A binder at this site on the beta-hydroxyacyl-ACP dehydratase from Alistipes faced two chemical tasks. It had to satisfy the backbone hydrogen-bonding groups along an exposed strand edge, and to cover the largely hydrophobic helix and loops beside it. All structures and outcomes described here were computed, so every effect on binding is a prediction.

The target sequence was: MKLLNDFFSIVHSEDTPDGCGYTLRLNADHAIFQAHFPGNPITPGVCIIQIVSELLELQTQQKPELRNIANVKFLNILSPQEHPEVQAEIRLAADENGNYKIKAALKSGDTLFAQLSIRYADDSES

The starting minibinder, of 94 residues, was: NLEKEFEKVLLKPKKGEIAKEILKSLGKNASLEVEETSKKKKDGVERTFHVKLKVNGKERSLSARVEFKSKDPKLIEDEFAGFVVTLMLWLLQQ

Backbone model:
């Protein structure tokens, strides 16, 4: 599944010492939001994880394999009606085995929508 | 087409039917096992998933620990049902 430039777009990005920060725009007219849910669009949790995975692909220029969702918390509902733009902070590190470890957060101002800790394998381990 | 199956998960209200279709498409030389445990939290539910796929004797697995904070139990269960199907698809895609 590819959400970038369909379900969401990148408005702005900037490098950080250990990753990248993004300003994302959600496409409130997307069929997913019409189906989930009519009159009450809510970003599905699986879409948030997919967004983070696609941002990792951009940052690494590779297609890392999802290995483990160590901990993901959906703390507040992210509606494109209330928050058409959202900030994603992505921190990337190699773990002790050379796999990627990501810590990410989606937020808007003081509202934290999601915190993610996910492990990926690089292309060379597949 | 796995990309189409992801879209079906997000667009369909009955995710159990999609899971059934996926299991049916795997054929006789493949099996898929899903194990779930749930823990009630103060303002939500935490669910741990373990998905194992065996194809021609080769085993692959994907695990997830997901917490969803909401006061709407129907929303929580719909999100977790979507997660089960999506973990199966992510594992198959890889």
């Amino acid at each position: 599944m590819k959400l970038l430039n369909d379900f969401f777009s990148i408005v702005h990005s900037e490098d950080t010492p250990d990753g990248c920060g993004y300003t994302l725009r959600l496409n409130a007219d997307h069929a997913i939001f019409q189906a989930h849910f009519p009159g009450n669009p809510i970003t599905p949790g699986v879409c948030i994880i997919q967004i983070v995975s696609e941002l990792l692909e951009l940052q690494t220029q590779q297609k890392p394999e999802l290995r483990n969702i160590a901990n993901v918390k959906f703390l507040n509902i992210l509606s494109p009606q209330e928050h058409p733009e959202v900030q994603a902070e992505i921190r990337l590190a190699a773990d002790e085995n050379g796999n990627y470890k990501i810590k990410a957060a989606l937020k808007s101002g003081d509202t934290l929508f999601a915190q993610l800790s996910i492990r990926y394998a690089d292309d060379s381990e597949s | 087409n796995l990309e189409k199956e992801f879209e079906k998960v997000l667009l369909k209200p009955k995710k159990g039917e999609i899971a059934k279709e996926i299991l049916k498409s795997l054929g006789k030389n493949a099996s898929l096992e899903v194990e779930e445990t749930s823990k009630k939290k103060k303002d939500g539910v935490e669910r741990t998933f373990h998905v194992k796929l065996k194809v021609n004797g080769k085993e692959r697995s994907l695990s997830a620990r997901v917490e969803f904070k909401s006061k709407d139990p129907k929303l929580i269960e719909d999100e977790f049902a979507g997660f089960v199907v999506t973990l199966m698809l992510w594992l198959l895609q890889q």

The binder's third strand, around residues 62 to 69, paired with the target's backbone at Ile69, Val72 and Phe74. Its third helix lay across target Phe37, Val46 and Ile49, and its first helix reached target Ile32, Pro44 and Cys47. Each variant was built on the running best and compared with it.

Ala64Gly with Gln94Lys greatly reduced predicted binding. In the pairing strand, glycine gave up most of the alanine's contact with target Ile69. At the binder's C-terminus, lysine lost the glutamine's hydrogen bond to the backbone of target Leu66 and only grazed Glu65. Either loss could have been responsible.

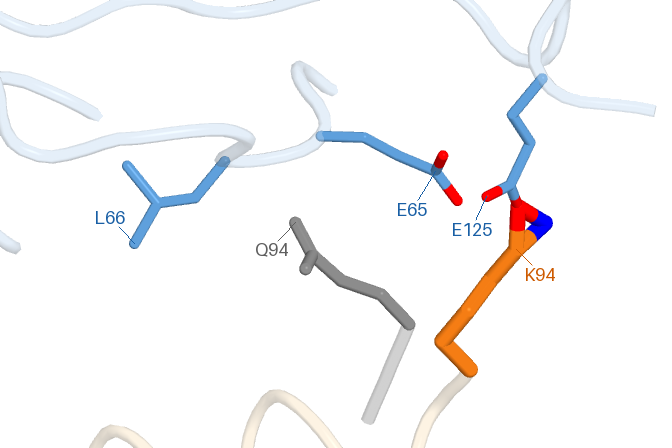
Gln94Lys beside target Glu65 and Leu66, with the old side chain in gray, the new one in orange and target residues in blue. The close-ups each come from a single predicted structure, whose polar contacts are dashed; a bond that most other predictions lack is treated as absent in the text.

Thr86Val with Leu91Ile came out ahead in the prediction and became the running best. Both edits lay in the third helix. Valine rested on target Val46 as threonine had, but with a methyl in place of the hydroxyl, plausibly a better match for a nonpolar partner. Position 91 made no lasting target contact with either side chain, although its share of the gain could not be separated.

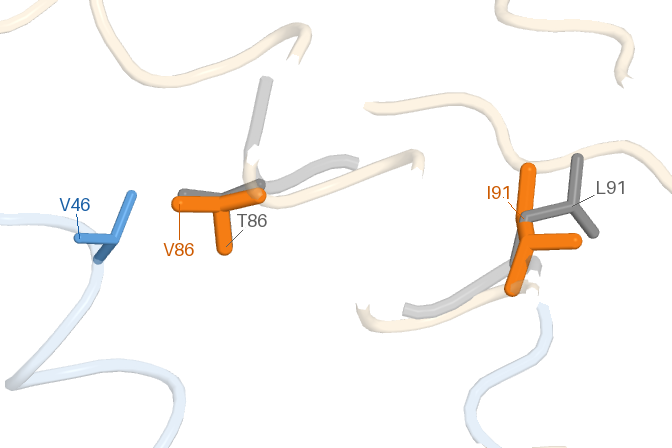
Thr86Val and Leu91Ile, with target Val46.

Glu67Lys left predicted binding essentially unchanged and was not kept. This strand position retained its backbone hydrogen bonds to target Val72 and Phe74 and still lay against Lys73, now as a like charge. The pairing apparently mattered more than the charge.

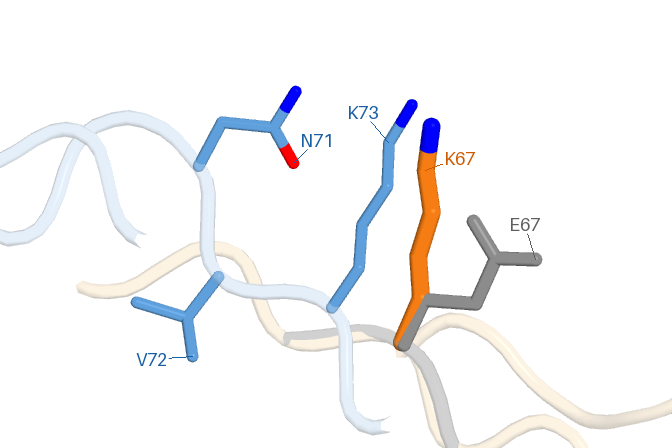
Glu67Lys near target Asn71, Val72 and Lys73.

One position earlier, Val66Trp was far inferior by the score. Both side chains touched target Phe74, but binder Leu62 lost target Leu66, and binder Phe6 lost target Leu3 and Cys47. The indole may have been too large to fit without displacing other parts of the binder.

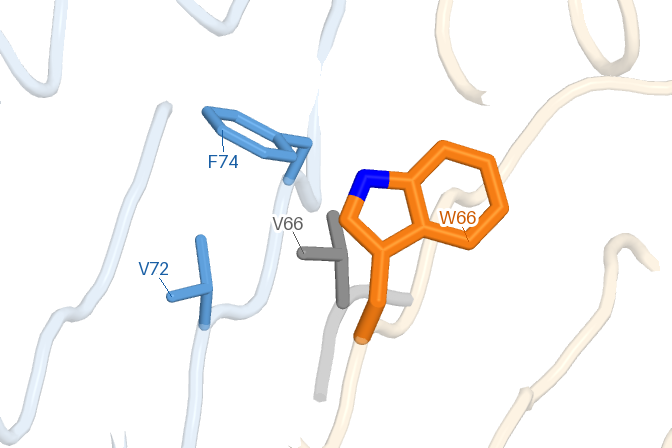
Val66Trp with target Val72 and Phe74.

Leu10Arg, in the first helix, was predicted to destabilize the complex severely. Leucine had covered target Ile32, Pro44 and Val46. Arginine kept Ile32 but exchanged the other two for Leu3 and Cys47, and binder Phe6 lost several contacts. A long, charged side chain seemed poorly suited to this nonpolar patch.

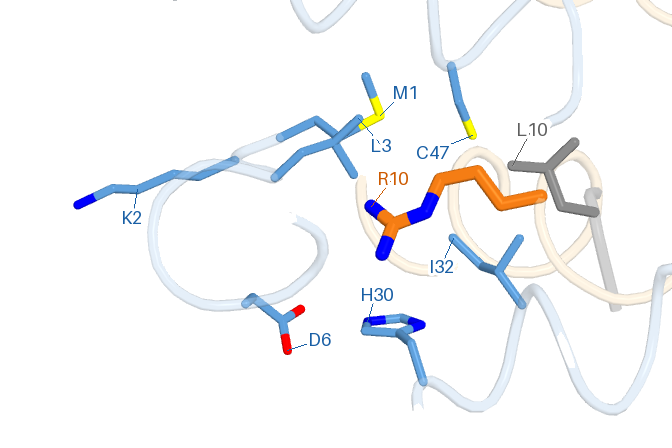
Leu10Arg among target Leu3, Ile32 and Cys47.

With Gln94Asn, the prediction hardly moved, and the running best stood. The shorter amide no longer packed against target Leu66, yet it preserved the hydrogen bond to that residue's backbone and the contact with Glu65, which appeared to suffice.

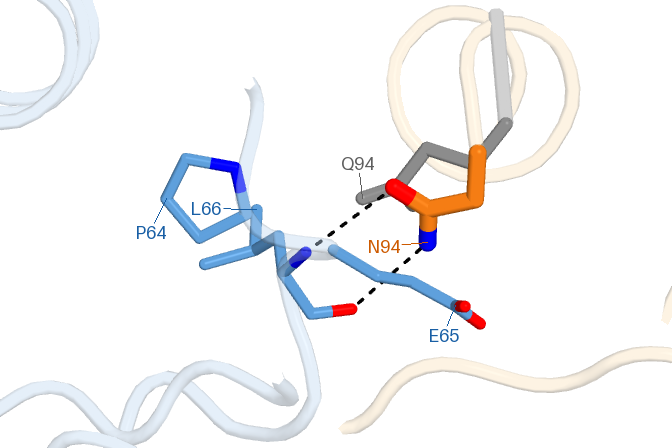
Gln94Asn beside target Pro64, Glu65 and Leu66.

Arg65Tyr with Leu87Asn came out far behind in the prediction, and the binder shifted on the target. Tyrosine lay against target Asn71 and Lys73 and stayed paired with Val72, but the arginine's hydrogen bonds to the backbone of Ile69 and Ala70 were gone. In the third helix, asparagine lost the leucine's faint contact with target Ile69. Both edits were plausible causes.

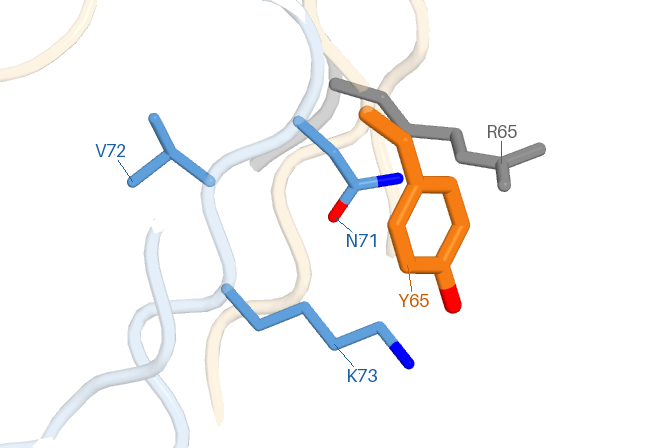
Arg65Tyr near target Asn71, Val72 and Lys73, with the old binder laid onto the new pose.

Leu87Gln alone reduced predicted binding. The leucine had only brushed target Ile69, and glutamine made no persistent contact. So small a change at the interface hardly explained the result; as with asparagine, a polar group may have disturbed the binder's own hydrophobic packing.

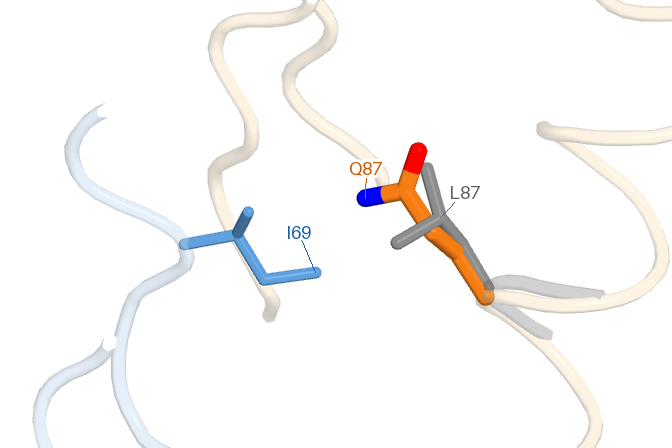
Leu87Gln with target Ile69.

Leu62Gly with Phe68Leu was inferior by the score. At one end of the pairing strand, glycine gave up the packing against target Leu66 and Arg67, keeping only light contact with Arg67 and Asn68. At the other, leucine still met target Phe74. Binder Trp90 also lost its hydrogen bond to target Gln50. Removing the side chain at 62 was the more visible change, but it was not tested alone.

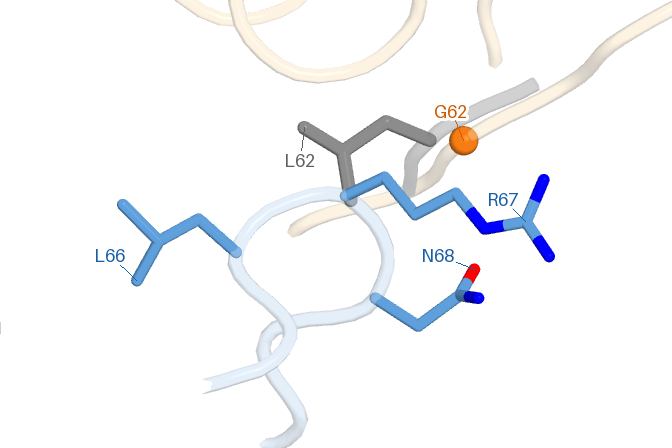
Leu62Gly near target Leu66, Arg67 and Asn68.

Glu67Trp made no appreciable difference to predicted binding and was set aside. The backbone bonds to target Val72 and Phe74 survived, as did contact with Lys73, and the ring also reached target Leu75. Position 67 thus accommodated bulk as well as reversed charge, without profiting from either.

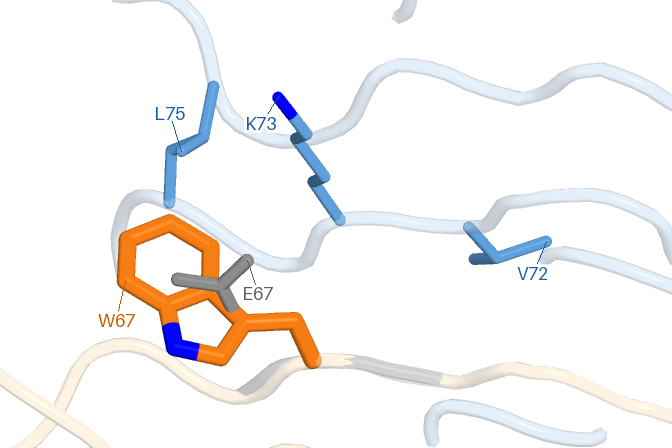
Glu67Trp with target Val72, Lys73 and Leu75.

Leu11Tyr with Trp90Lys was predicted to destabilize the complex. Tyrosine extended the first helix's contact from target Ala31 to Ile32 and Ala35. In the third helix, lysine still hydrogen-bonded to target Gln50 and touched Leu66, but left Val46, Ile49 and Ile69. Losing the indole's broad nonpolar face was the likelier cost, though the pairing left this uncertain.

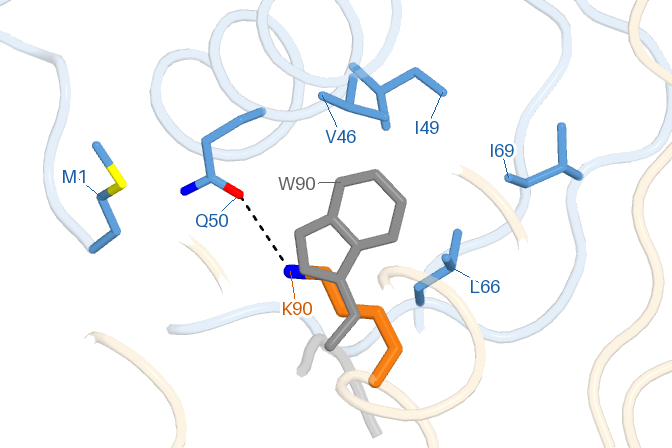
Trp90Lys among target Val46, Ile49, Gln50, Leu66 and Ile69.

For Leu10Tyr with Arg65Trp, predicted binding was sharply reduced. Tyrosine retained target Ile32, Pro44 and Val46 and added His36. Tryptophan kept the strand pairing and lay against target Asn71 and Lys73 but, like tyrosine at 65 earlier, lacked the hydrogen bond to the backbone of Ala70. That loss or crowding at position 10 might have contributed, although the contacts did not readily explain so large a drop.

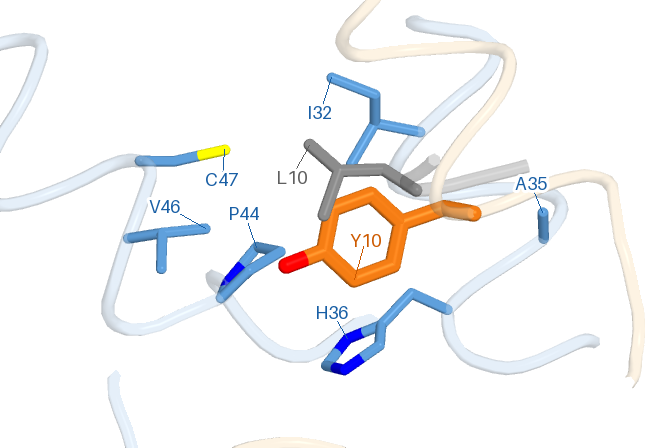
Leu10Tyr with target Ile32, His36, Pro44 and Val46.

Glu67Leu with Asp78Phe came out behind in the prediction. Leucine reproduced the glutamate's contacts. In the third helix, phenylalanine added target His36 to the aspartate's contact with Phe37, while binder Leu75 lost target Ile77. The earlier tolerance of position 67 pointed toward the ring at 78 as the cause, without proving it.

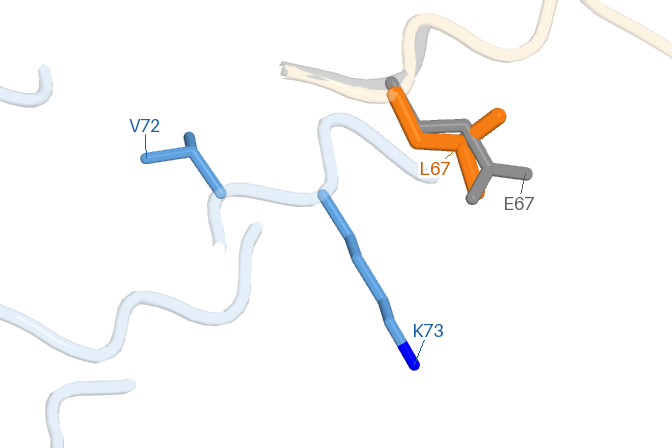
Glu67Leu beside target Val72 and Lys73.

Leu62His with Gln94Leu was markedly inferior by the score. Histidine hydrogen-bonded to the backbone of target Arg67 but left Leu66, while leucine at 94 could not replace the amide's hydrogen bond to the Leu66 backbone. Binder Arg65 also came unpaired from target Ile69, suggesting that this end of the strand had loosened.

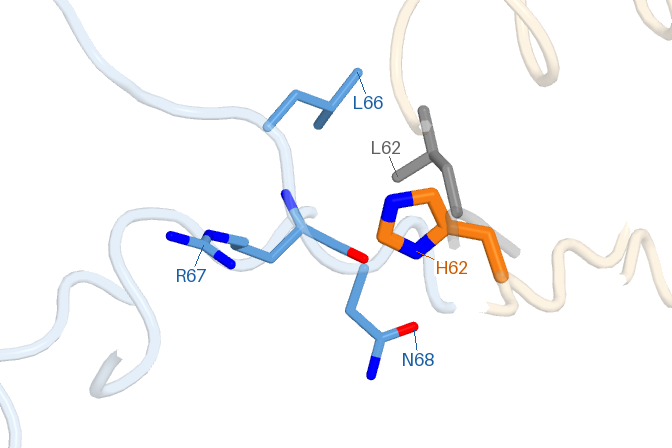
Leu62His near target Leu66, Arg67 and Asn68.

Val85Ala improved predicted binding and was carried forward with the edits at 86 and 91. Neither side chain had a stable target contact, and the only addition was between binder Glu7 and target Ile32. The benefit may have been internal to the binder, since alanine favors a helix more than the beta-branched valine does.

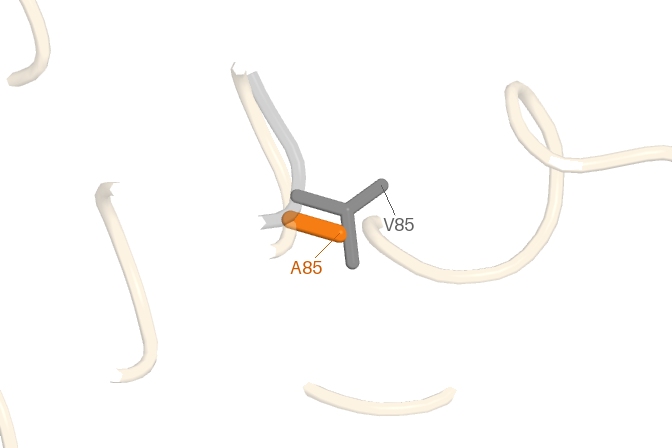
Val85Ala, with no target residue close enough to be drawn.

Ala64Phe with Gln94Tyr fell far behind in the prediction. The phenyl ring exchanged target Ile69 for Ile49, Leu66, Ala70 and Val72, and binder Ser63 and Arg65 formed new backbone bonds to target Ala70, suggesting an altered strand pairing. Tyrosine lost the hydrogen bond to target Leu66 and merely skimmed Lys63. The wider contacts at 64 did not rescue this combination.

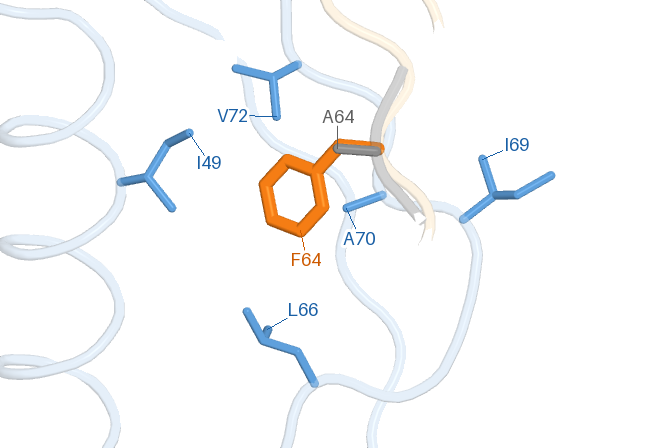
Ala64Phe among target Ile49, Leu66, Ile69, Ala70 and Val72.

Ile18Ala with Gly82Leu was predicted to stabilize the complex and became the running best. Position 18, in the second helix, had no steady contact with the target before or after. Leucine at 82 reached target Val46, which glycine had not, while binder Leu10 moved from Val46 to Cys47. Filling a gap and replacing a flexible glycine within a helix could both have helped, though Ile18Ala may also have contributed.

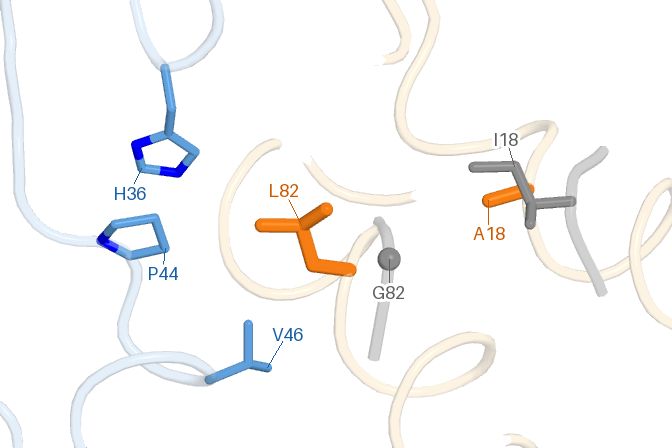
Gly82Leu and Ile18Ala, with target His36, Pro44 and Val46.

This variant was the best overall, combining Ile18Ala, Gly82Leu, Val85Ala, Thr86Val and Leu91Ile. It was far superior to the start by the score, and its interface was modelled with confidence.

Its sequence was: NLEKEFEKVLLKPKKGEAAKEILKSLGKNASLEVEETSKKKKDGVERTFHVKLKVNGKERSLSARVEFKSKDPKLIEDEFALFVAVLMLWILQQ

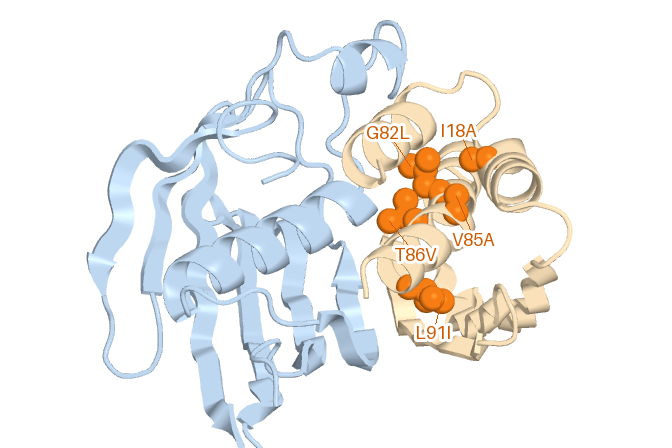
The final complex, with the target in pale blue, the binder in pale orange and the side chains that differ from the start as orange spheres.

Taken together, the predictions favored a binder that paired residues 63, 65, 67 and 69 with the target's strand edge and gathered nonpolar side chains around target Val46. Leu82, Phe83, Val86 and Trp90 provided that cover, with Trp90 also hydrogen-bonding to target Gln50. Binder Leu10 suited the patch at target Ile32 and Pro44, while the untested Leu75 and Glu79 held target Phe37 and His36, respectively. Along the strand, the better designs kept Leu62, a small Ala64, Arg65 and a compact Val66, whereas position 67 accepted varied side chains. An amide at 94 preserved the bond to the target's Leu66 backbone, and alanine was preferred to valine at 85, away from the target.

The clearest changes to avoid were tryptophan at 66, arginine at 10 and a polar residue at 87. On the weaker evidence of paired edits, the predictions also disfavored glycine at 62 or 64, histidine at 62, aromatic rings at 10, 64, 65 or 78, lysine at 90 and loss of the amide at 94.